Mutations in an antibody Fv against a Vibrio needle protein co-chaperone

The target is an EscE/YscE/SsaE family co-chaperone for the needle protein of a Vibrio type III secretion system. Its site is a helical surface where leucines and an alanine lie among polar and charged side chains.

Target sequence: MATITELEDRLKADNHGQYKHELEALLELHILALSTRLKQGCEPDIYQRSQVQLDACLASKRVISTLWQRYHKASEQLFTAKS

Starting Fv: VH: EVQLVESGGGLVQPGGSLRLSCATSGFTFSLYFLSWVRQPPGKALEWLGFILNKFFGDTTEYSASVKGRFSISRDNSQSILYLQMNTLRAEDSATYYCARITGIETRGFYWGQGTSVTVSS VL: DIVMTQSPSSLAVSAGEKVTMSCKSSQSLFDSDYQKNGLAWYQQKPGQSPKLLIYWASNRDSGVPDRFTGSGSGTDFTLTINGVQAEDLAVYYCKQNDLPSTFGGGTKLELK

Here is the predicted structure of the unmutated complex.
């Protein structure tokens, strides 16, 4: 598991979004499985843990998308301003 | 390159058994969910079941049409998905596809080319 | 299981025409966490395995021509081909994205 500093460095270096897309795919698979478990029903302690994990996966996708956009959108704005 | 190659199909009599294999490459197999889908000749695609990844204990689920007769397993060390088919019936005659589930937001299924199963007297 | 119903079962059109086909689900496919509909469209050409065209009801997969457009929400979805070409001869399937996933019966596109 990458630290937050290592994650930020990898996202900065991810010029074409391949690393971002791989992380999103893994998170999406977890979200799919967790949401299925919650819809089908489970024991209360499993339900609570699964909901926390689902919320964490959704938040993680948001953070990854936001960081990637900040690192690469700012660079795009710089190139556009030179004209 | 993502590849999924099914094998093990053939002719089998009703009541018989058959084991299909799906050899995979080009991705980290143990992290992905996988599925089997079949298509009878000239008919629509039918989802059969799925197997989750190691973080979910490789848990399986099956469609009502095959539950109790078919079982899905995976060998994460060899990157092979299996379908064990028991108590075969004529209506099980189809092309059988394995598929990698890539999540709702990215790409849906990546499909193999299929292997044919014919159940006939 | 969520039942997916496609119509029509077949269409015959001339090259260059606009084609619209329908997919209806027995339950809403709207995902409240993603704020999107979990519906995919697949193209299956004769003798080939299915190929993903559209995911999340309206997003084209990489390499899919602009003439393919997915639309709709809730229980009613549409695939439109604007300017059908000869290579578009196929059966088109919709699929809902829950676990377990289910498919529609298909719409066969034929060119005159």
């Amino acid at each position: 598991m990458a630290t937050i500093t290592e994650l930020e460095d990898r996202l900065k270096a991810d010029n074409h979004g391949q690393y971002k897309h791989e992380l999103e795919a893994l998170l999406e698979l977890h979200i799919l499985a967790l949401s299925t478990r919650l819809k089908q029903g489970c024991e209360p302690d499993i339900y609570q843990r699964s909901q926390v994990q689902l919320d964490a996966c959704l938040a993680s996708k948001r953070v990854i998308s936001t960081l990637w956009q900040r690192y690469h959108k700012a660079s795009e704005q710089l190139f556009t301003a030179k004209s | 390159e993502v590849q999924l190659v099914e094998s093990g199909g053939g002719l089998v009599q009703p009541g018989g058994s058959l084991r299909l294999s799906c050899a995979t490459s080009g991705f980290t197999f143990s992290l992905y969910f996988l599925s089997w889908v079949r298509q009878p000749p000239g008919k629509a695609l039918e989802w059969l079941g799925f197997i989750l990844n190691k973080f979910f204990g490789d848990t399986t689920e099956y469609s009502a049409s095959v539950k109790g007769r078919f079982s899905i397993s995976r060998d994460n060390s060899q990157s092979i998905l299996y379908l064990q088919m028991n108590t075969l019936r004529a209506e099980d005659s189809a092309t059988y596809y394995c598929a990698r589930i890539t999540g709702i937001e990215t790409r849906g299924f990546y499909w193999g080319q299929g292997t044919s199963v014919t159940v006939s007297s | 299981d969520i039942v997916m119903t496609q119509s029509p079962s077949s269409l015959a059109v001339s090259a260059g025409e606009k084609v619209t086909m329908s997919c209806k689900s027995s339950q809403s496919l709207f995902d409240s966490d993603y704020q999107k509909n979990g519906l995919a469209w697949y193209q299956q050409k004769p003798g080939q395995s299915p190929k993903l065209l559209i995911y999340w009801a309206s997003n084209r997969d990489s390499g899919v021509p602009d003439r393919f457009t997915g639309s709709g929400s809730g229980t009613d979805f549409t695939l439109t081909i604007n300017g059908v070409q000869a290579e578009d001869l196929a059966v088109y399937y919709c699929k809902q994205n829950d676990l377990p996933s289910t498919f529609g019966g298909g719409t066969k596109l034929e060119l005159k």

Structures and outcomes here are computed rather than measured, with each mutation's effect inferred from the predicted interface. Numbering is sequential along each chain.

At the start, heavy-chain CDR-H1 and CDR-H2 set aromatic rings against target L29, H30 and A33. The light chain covers target L32, T36 and L58 and forms a salt bridge with target K39. This design is the first incumbent, the best so far, from which the next variant is made.

1. Heavy-chain F33->H replaces a CDR-H1 ring that rests on target L29 and A33. The result is likely a poorer binder than the incumbent, by prediction, and is dropped. No reliable pose emerges, so lost hydrophobic contact is only a possible reason.

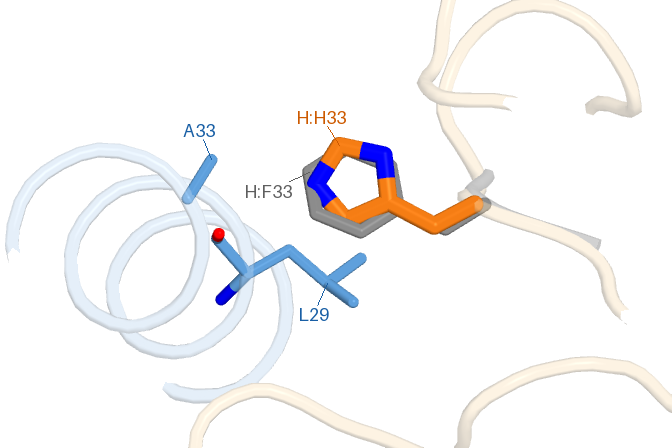
Heavy-chain F33->H overlaid on the earlier pose, with the old side chain gray, the new one orange, and target L29 and A33 blue. In every panel, a dashed line is a polar contact in that particular model; some don't hold up in repeat predictions, and the text doesn't count them.

2. Heavy-chain L31->W enlarges a CDR-H1 residue that grazes target L26 and L29, while heavy-chain F33->M removes the ring on target L29 and A33. Where both are made, predicted affinity falls. The binding mode is uncertain, and neither mutation can be singled out.

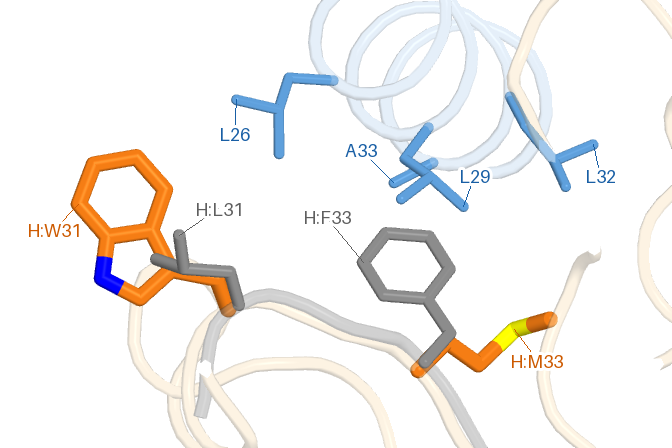
Heavy-chain L31->W and F33->M overlaid on the earlier pose, with target L26, L29, L32 and A33.

3. Heavy-chain I104->V trims a CDR-H3 residue that brushes target E28, and light-chain S101->T alters a CDR-L3 residue with no consistent contact. Affinity is estimated to be lower than the incumbent's. The variant cannot be placed reliably, and the sparse original contacts do not explain the loss.

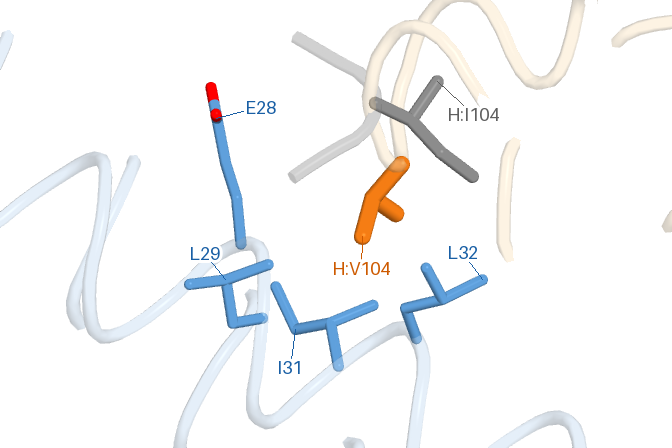
Heavy-chain I104->V with target E28, L29, I31 and L32.

4. Heavy-chain F33->H, over target L29 and A33, is paired with light-chain Y34->H in CDR-L1, where the tyrosine skims target E28, I31, L58 and K61. The prediction is that the pair strengthens binding, and it becomes the incumbent. Heavy-chain H33 lies against target L29 and hydrogen-bonds to its backbone, light-chain H34 hydrogen-bonds to target E28, and heavy-chain L52 gains contact with target A33. Histidine's combination of a flat ring and polar nitrogens may suit both places. Since F33->H alone fares worse, the gain here appears to depend on its partner.

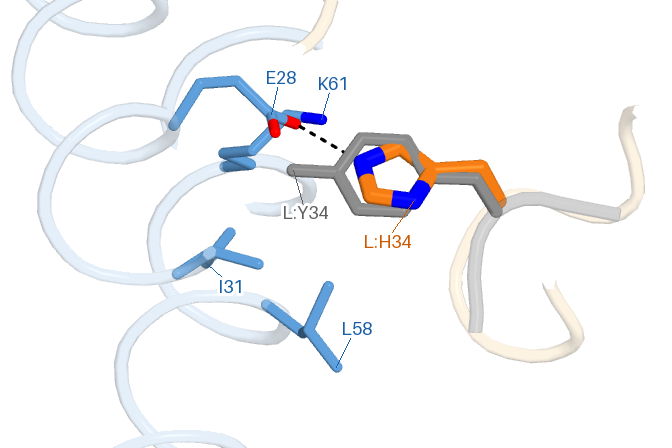
Light-chain Y34->H with target E28, I31, L58 and K61.

5. Heavy-chain H33->A removes the ring that hydrogen-bonds to target L29, and light-chain D33->Y enlarges a CDR-L1 residue lying against target L58. This is modelled as a poorer binder than the incumbent. The tyrosine reaches target S35, L54 and L58, but the alanine touches target L29 without the hydrogen bond, and heavy-chain Y32, L52 and F56 lose contact with target L29, A33 and L34, respectively. The heavy-chain losses plausibly outweigh the wider light-chain contact.

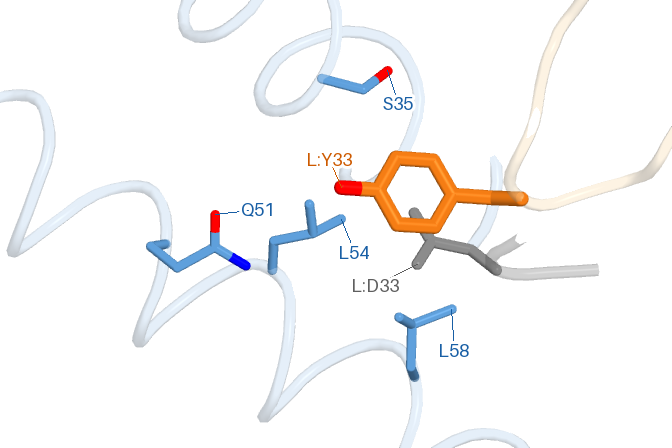
Light-chain D33->Y with target S35, Q51, L54 and L58.

6. Heavy-chain L31->F and T102->P change residues in marginal contact, the first with target L26 and L29, the second, in CDR-H3, with target L29 and L32. With both made, predicted affinity drops sharply. No dependable pose remains. Proline may distort the loop, though its effect cannot be separated from the phenylalanine's.

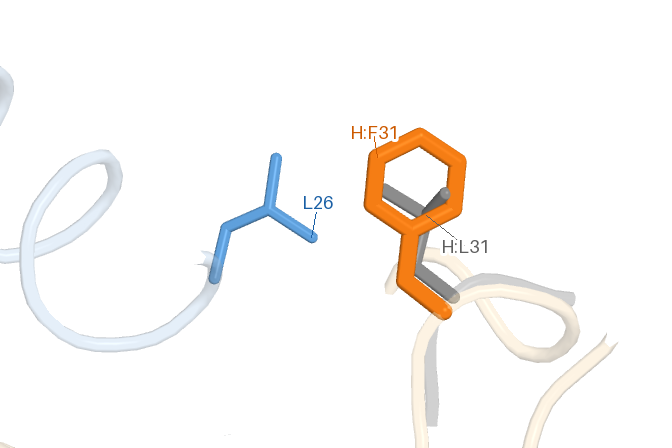
Heavy-chain L31->F overlaid on the earlier pose, with target L26.

7. Heavy-chain L34->F changes a CDR-H1 residue with no regular target contact. Affinity is estimated to be higher than the incumbent's, and the mutation is carried forward. The phenylalanine also stays off the target, and heavy-chain I104 loosens its contact with target E28. Contacts do not explain the gain, although better internal support for CDR-H1 is conceivable.

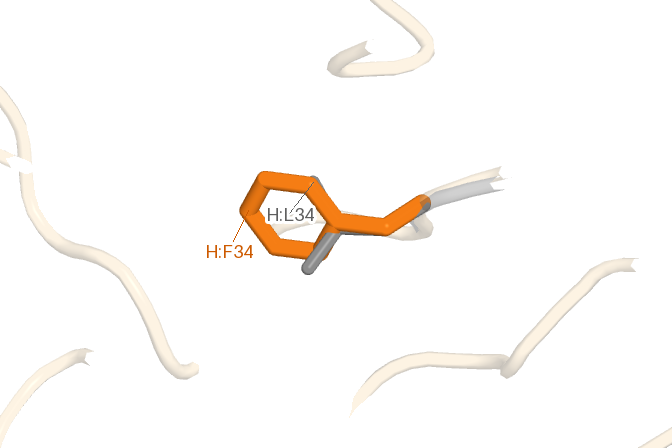
Heavy-chain L34->F, with no target residue near enough to draw.

8. Heavy-chain I101->T alters a CDR-H3 residue grazing target L29 and L32, and light-chain L99->F replaces the CDR-L3 leucine seated on target L32. Together they are expected to weaken binding greatly. The complex has no well-defined arrangement. A rigid ring may crowd this leucine patch, or threonine may be too polar for it.

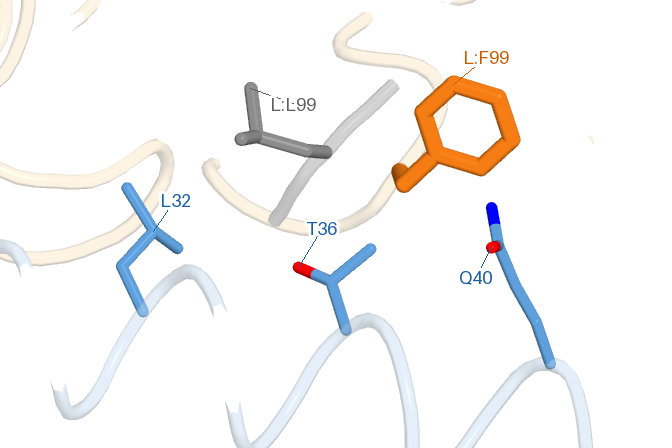
Light-chain L99->F overlaid on the earlier pose, with target L32, T36 and Q40.

9. Heavy-chain G103->R adds a long, positive side chain where CDR-H3 just reaches target E28 and L29. It yields a poorer predicted binder than the incumbent. The arginine finds no lasting partner, even in target E28, while heavy-chain I104 gains contact with target A25. This suggests the loop shifts to accommodate it.

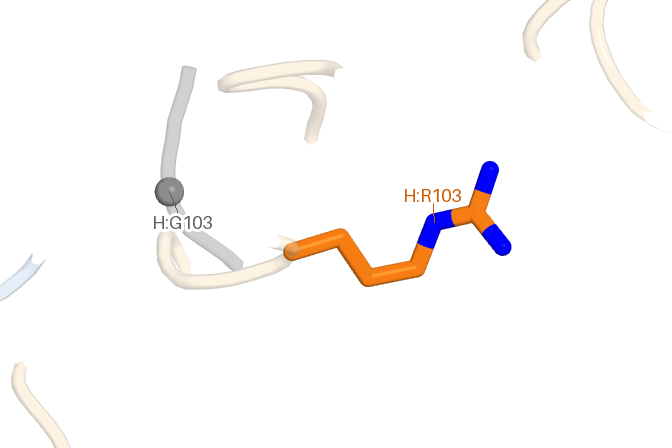
Heavy-chain G103->R, with the old binder overlaid on the new pose and no target residue near enough to draw.

10. Heavy-chain G103->I puts a branched hydrophobic residue at the same spot beside target E28 and L29. With this mutation, computed affinity falls steeply. No trustworthy pose results. Since two very different side chains both fare worse, the loop probably needs glycine's small size or backbone freedom.

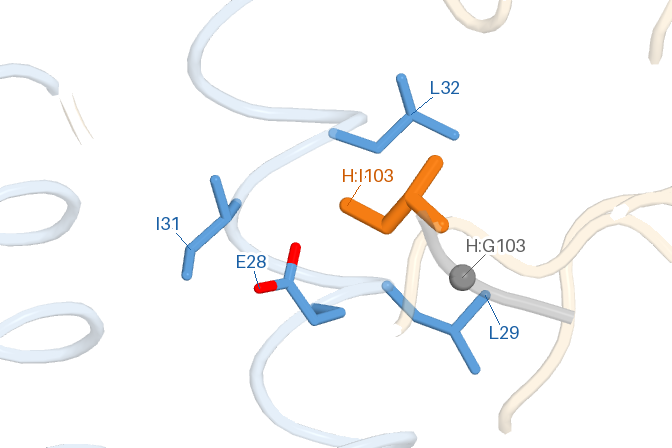
Heavy-chain G103->I overlaid on the earlier pose, with target E28, L29, I31 and L32.

11. Heavy-chain F56->D replaces a CDR-H2 ring covering target H30, A33, L34 and R37. Heavy-chain E105->H replaces a CDR-H3 glutamate that forms a salt bridge with target K61 but sits near the like-charged target E28. Estimated affinity is close to that of the incumbent, which stays. The aspartate touches target H30 and A33 and hydrogen-bonds to the former, the new histidine makes no stable contact, and light-chain D98 settles against target K39. The new bond and relieved repulsion may offset the lost contacts.

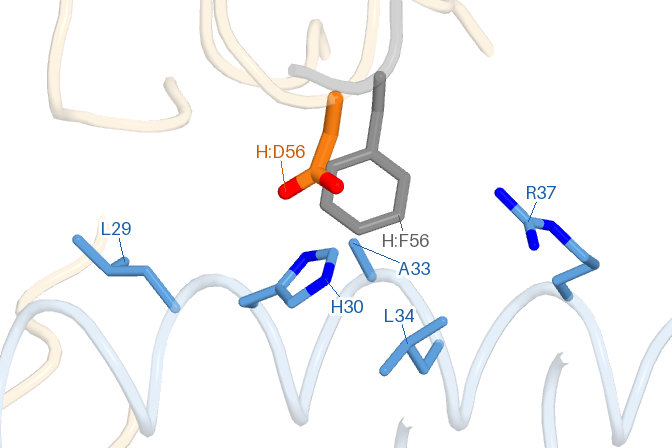
Heavy-chain F56->D with target L29, H30, A33, L34 and R37.

12. Heavy-chain I104->N changes a residue skimming target E28 and L32, and light-chain L99->N changes one resting on target L32. The pair is predicted to weaken binding severely. The Fv has no reliable placement. Polar amides are plausibly poor cover for a leucine, though either mutation could be responsible.

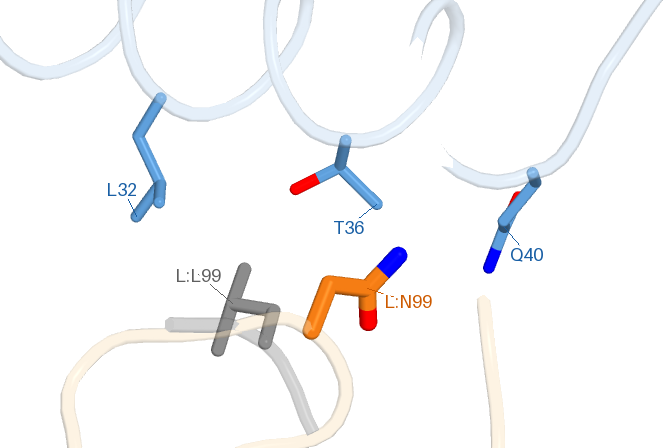
Light-chain L99->N with target L32, T36 and Q40.

13. Light-chain D33->N neutralizes the residue against target L58, and light-chain H34->Y restores tyrosine where histidine hydrogen-bonds to target E28. The variant is modelled as on par with the incumbent and is not adopted. Asparagine keeps the contact with target L58, while tyrosine hydrogen-bonds to target E28 and also touches target I31. Each apparently does its predecessor's job.

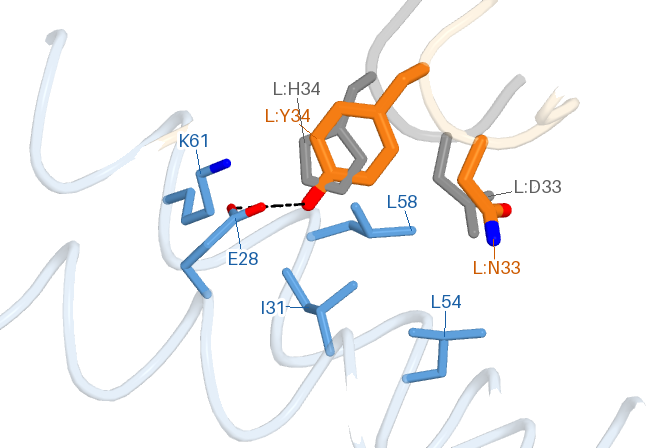
Light-chain H34->Y and D33->N with target E28, I31, L54, L58 and K61.

14. Heavy-chain H33->N substitutes an amide for the ring that contacts target L29 and hydrogen-bonds to its backbone. Here predicted affinity plunges. With no dependable pose to inspect, the inference is that hydrogen-bonding ability is insufficient without histidine's reach and shape.

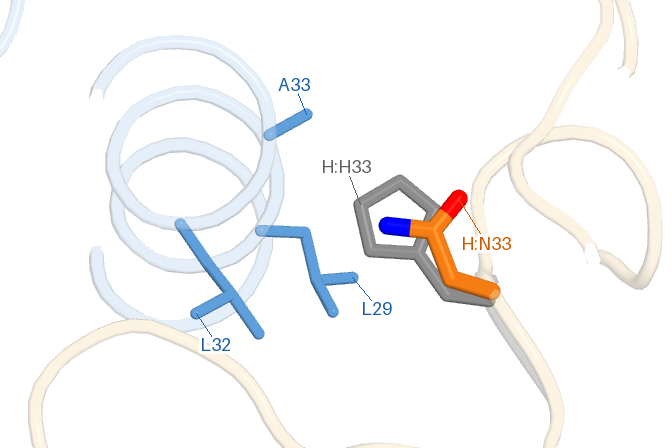
Heavy-chain H33->N overlaid on the earlier pose, with target L29, L32 and A33.

15. Heavy-chain I104->T changes the residue brushing target E28 and L32, and light-chain P100->Y replaces a CDR-L3 proline that scarcely reaches target Q40. Affinity is estimated to be higher than the incumbent's, and both are carried forward. The tyrosine lies against target T36 and Q40, while the threonine only grazes target E28. Heavy-chain I101 gains contact with target L29, although light-chain H34 loses its hold on target E28 and heavy-chain E61 its hydrogen bond to target Q40. Broader packing may explain the gain, but neither mutation is tested alone.

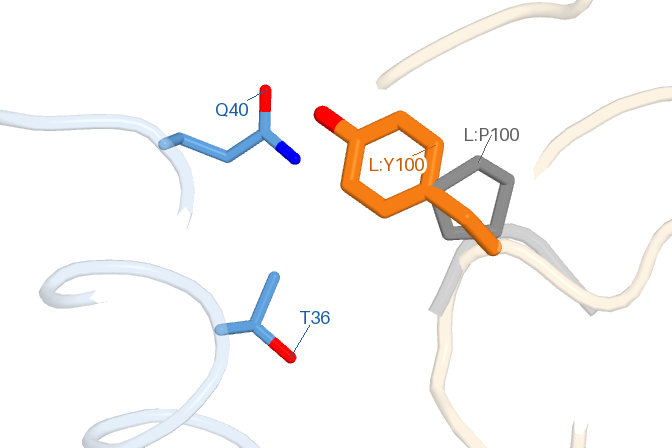
Light-chain P100->Y with target T36 and Q40.

16. Heavy-chain F56->P removes the ring on target H30, A33 and L34, and light-chain D33->V changes the residue against target L58. The expectation is that the pair weakens binding. Valine still meets target L58, but proline has no sustained contact, and heavy-chain I101 loses its packing against target L29. Uncovering the CDR-H2 patch seems the likelier cause.

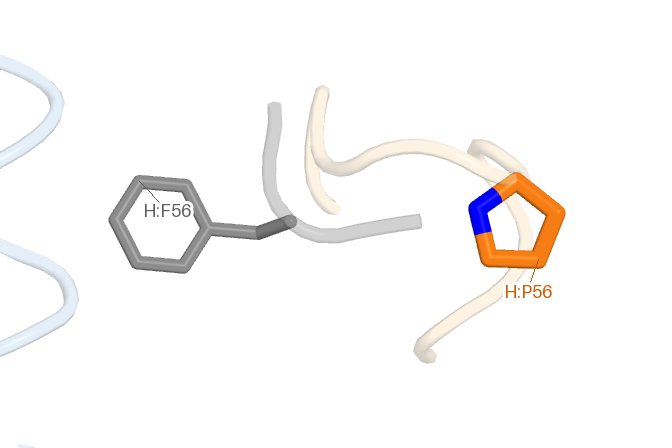
Heavy-chain F56->P, with the old binder overlaid on the new pose and no target residue near enough to draw.

17. Heavy-chain H33->F restores the starting residue where histidine hydrogen-bonds to target L29. It is predicted to be a poorer binder than the incumbent. Phenylalanine covers target L29 and A33 but cannot form the bond, and heavy-chain L52 loses contact with target A33. The contrast with variant 1 suggests that histidine's advantage depends on the surrounding sequence.

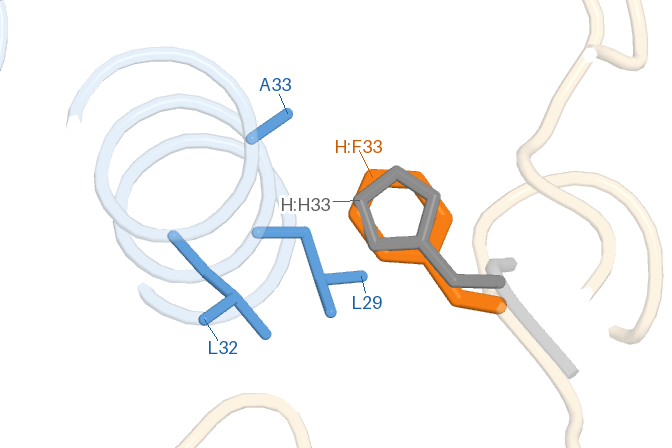
Heavy-chain H33->F with target L29, L32 and A33.

The best design is variant 15, carrying heavy-chain F33->H, L34->F and I104->T with light-chain Y34->H and P100->Y. Its interface is modelled with confidence, and it is predicted to bind far better than the start.

Final Fv: VH: EVQLVESGGGLVQPGGSLRLSCATSGFTFSLYHFSWVRQPPGKALEWLGFILNKFFGDTTEYSASVKGRFSISRDNSQSILYLQMNTLRAEDSATYYCARITGTETRGFYWGQGTSVTVSS VL: DIVMTQSPSSLAVSAGEKVTMSCKSSQSLFDSDHQKNGLAWYQQKPGQSPKLLIYWASNRDSGVPDRFTGSGSGTDFTLTINGVQAEDLAVYYCKQNDLYSTFGGGTKLELK

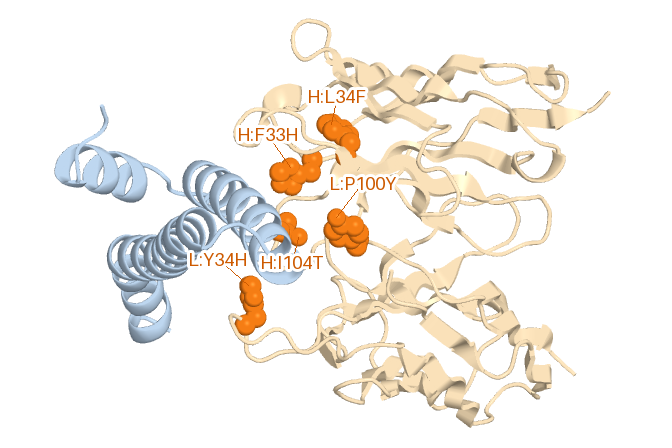
The final complex, with the target pale blue, the binder pale orange, and side chains that differ from the start as orange spheres.

The predictions favor hydrophobic cover along the target helix: heavy-chain L31 on target L26, heavy-chain Y32 and I101 on target L29, heavy-chain L52, F55 and F56 around target H30 and A33, and light-chain L99, beside heavy-chain R107, on target L32. In this setting they favor histidine at heavy-chain 33, which both packs and hydrogen-bonds to the target backbone, along with phenylalanine at heavy-chain 34 and glycine at heavy-chain 103. Light-chain Y100, introduced with heavy-chain T104, adds an aromatic face over target T36 and Q40, while light-chain D31 supplies a negative charge for target K39.

Paired mutations suggest some latitude at light-chain 33 and 34, and for aspartate at heavy-chain 56. The predictions disfavor asparagine or a return to phenylalanine at heavy-chain 33, and bulk at heavy-chain 103. Replacing heavy-chain L31 with an aromatic residue, changing light-chain L99, or putting proline at heavy-chain 56 or 102 also looks unfavorable, though that evidence comes only from double mutations.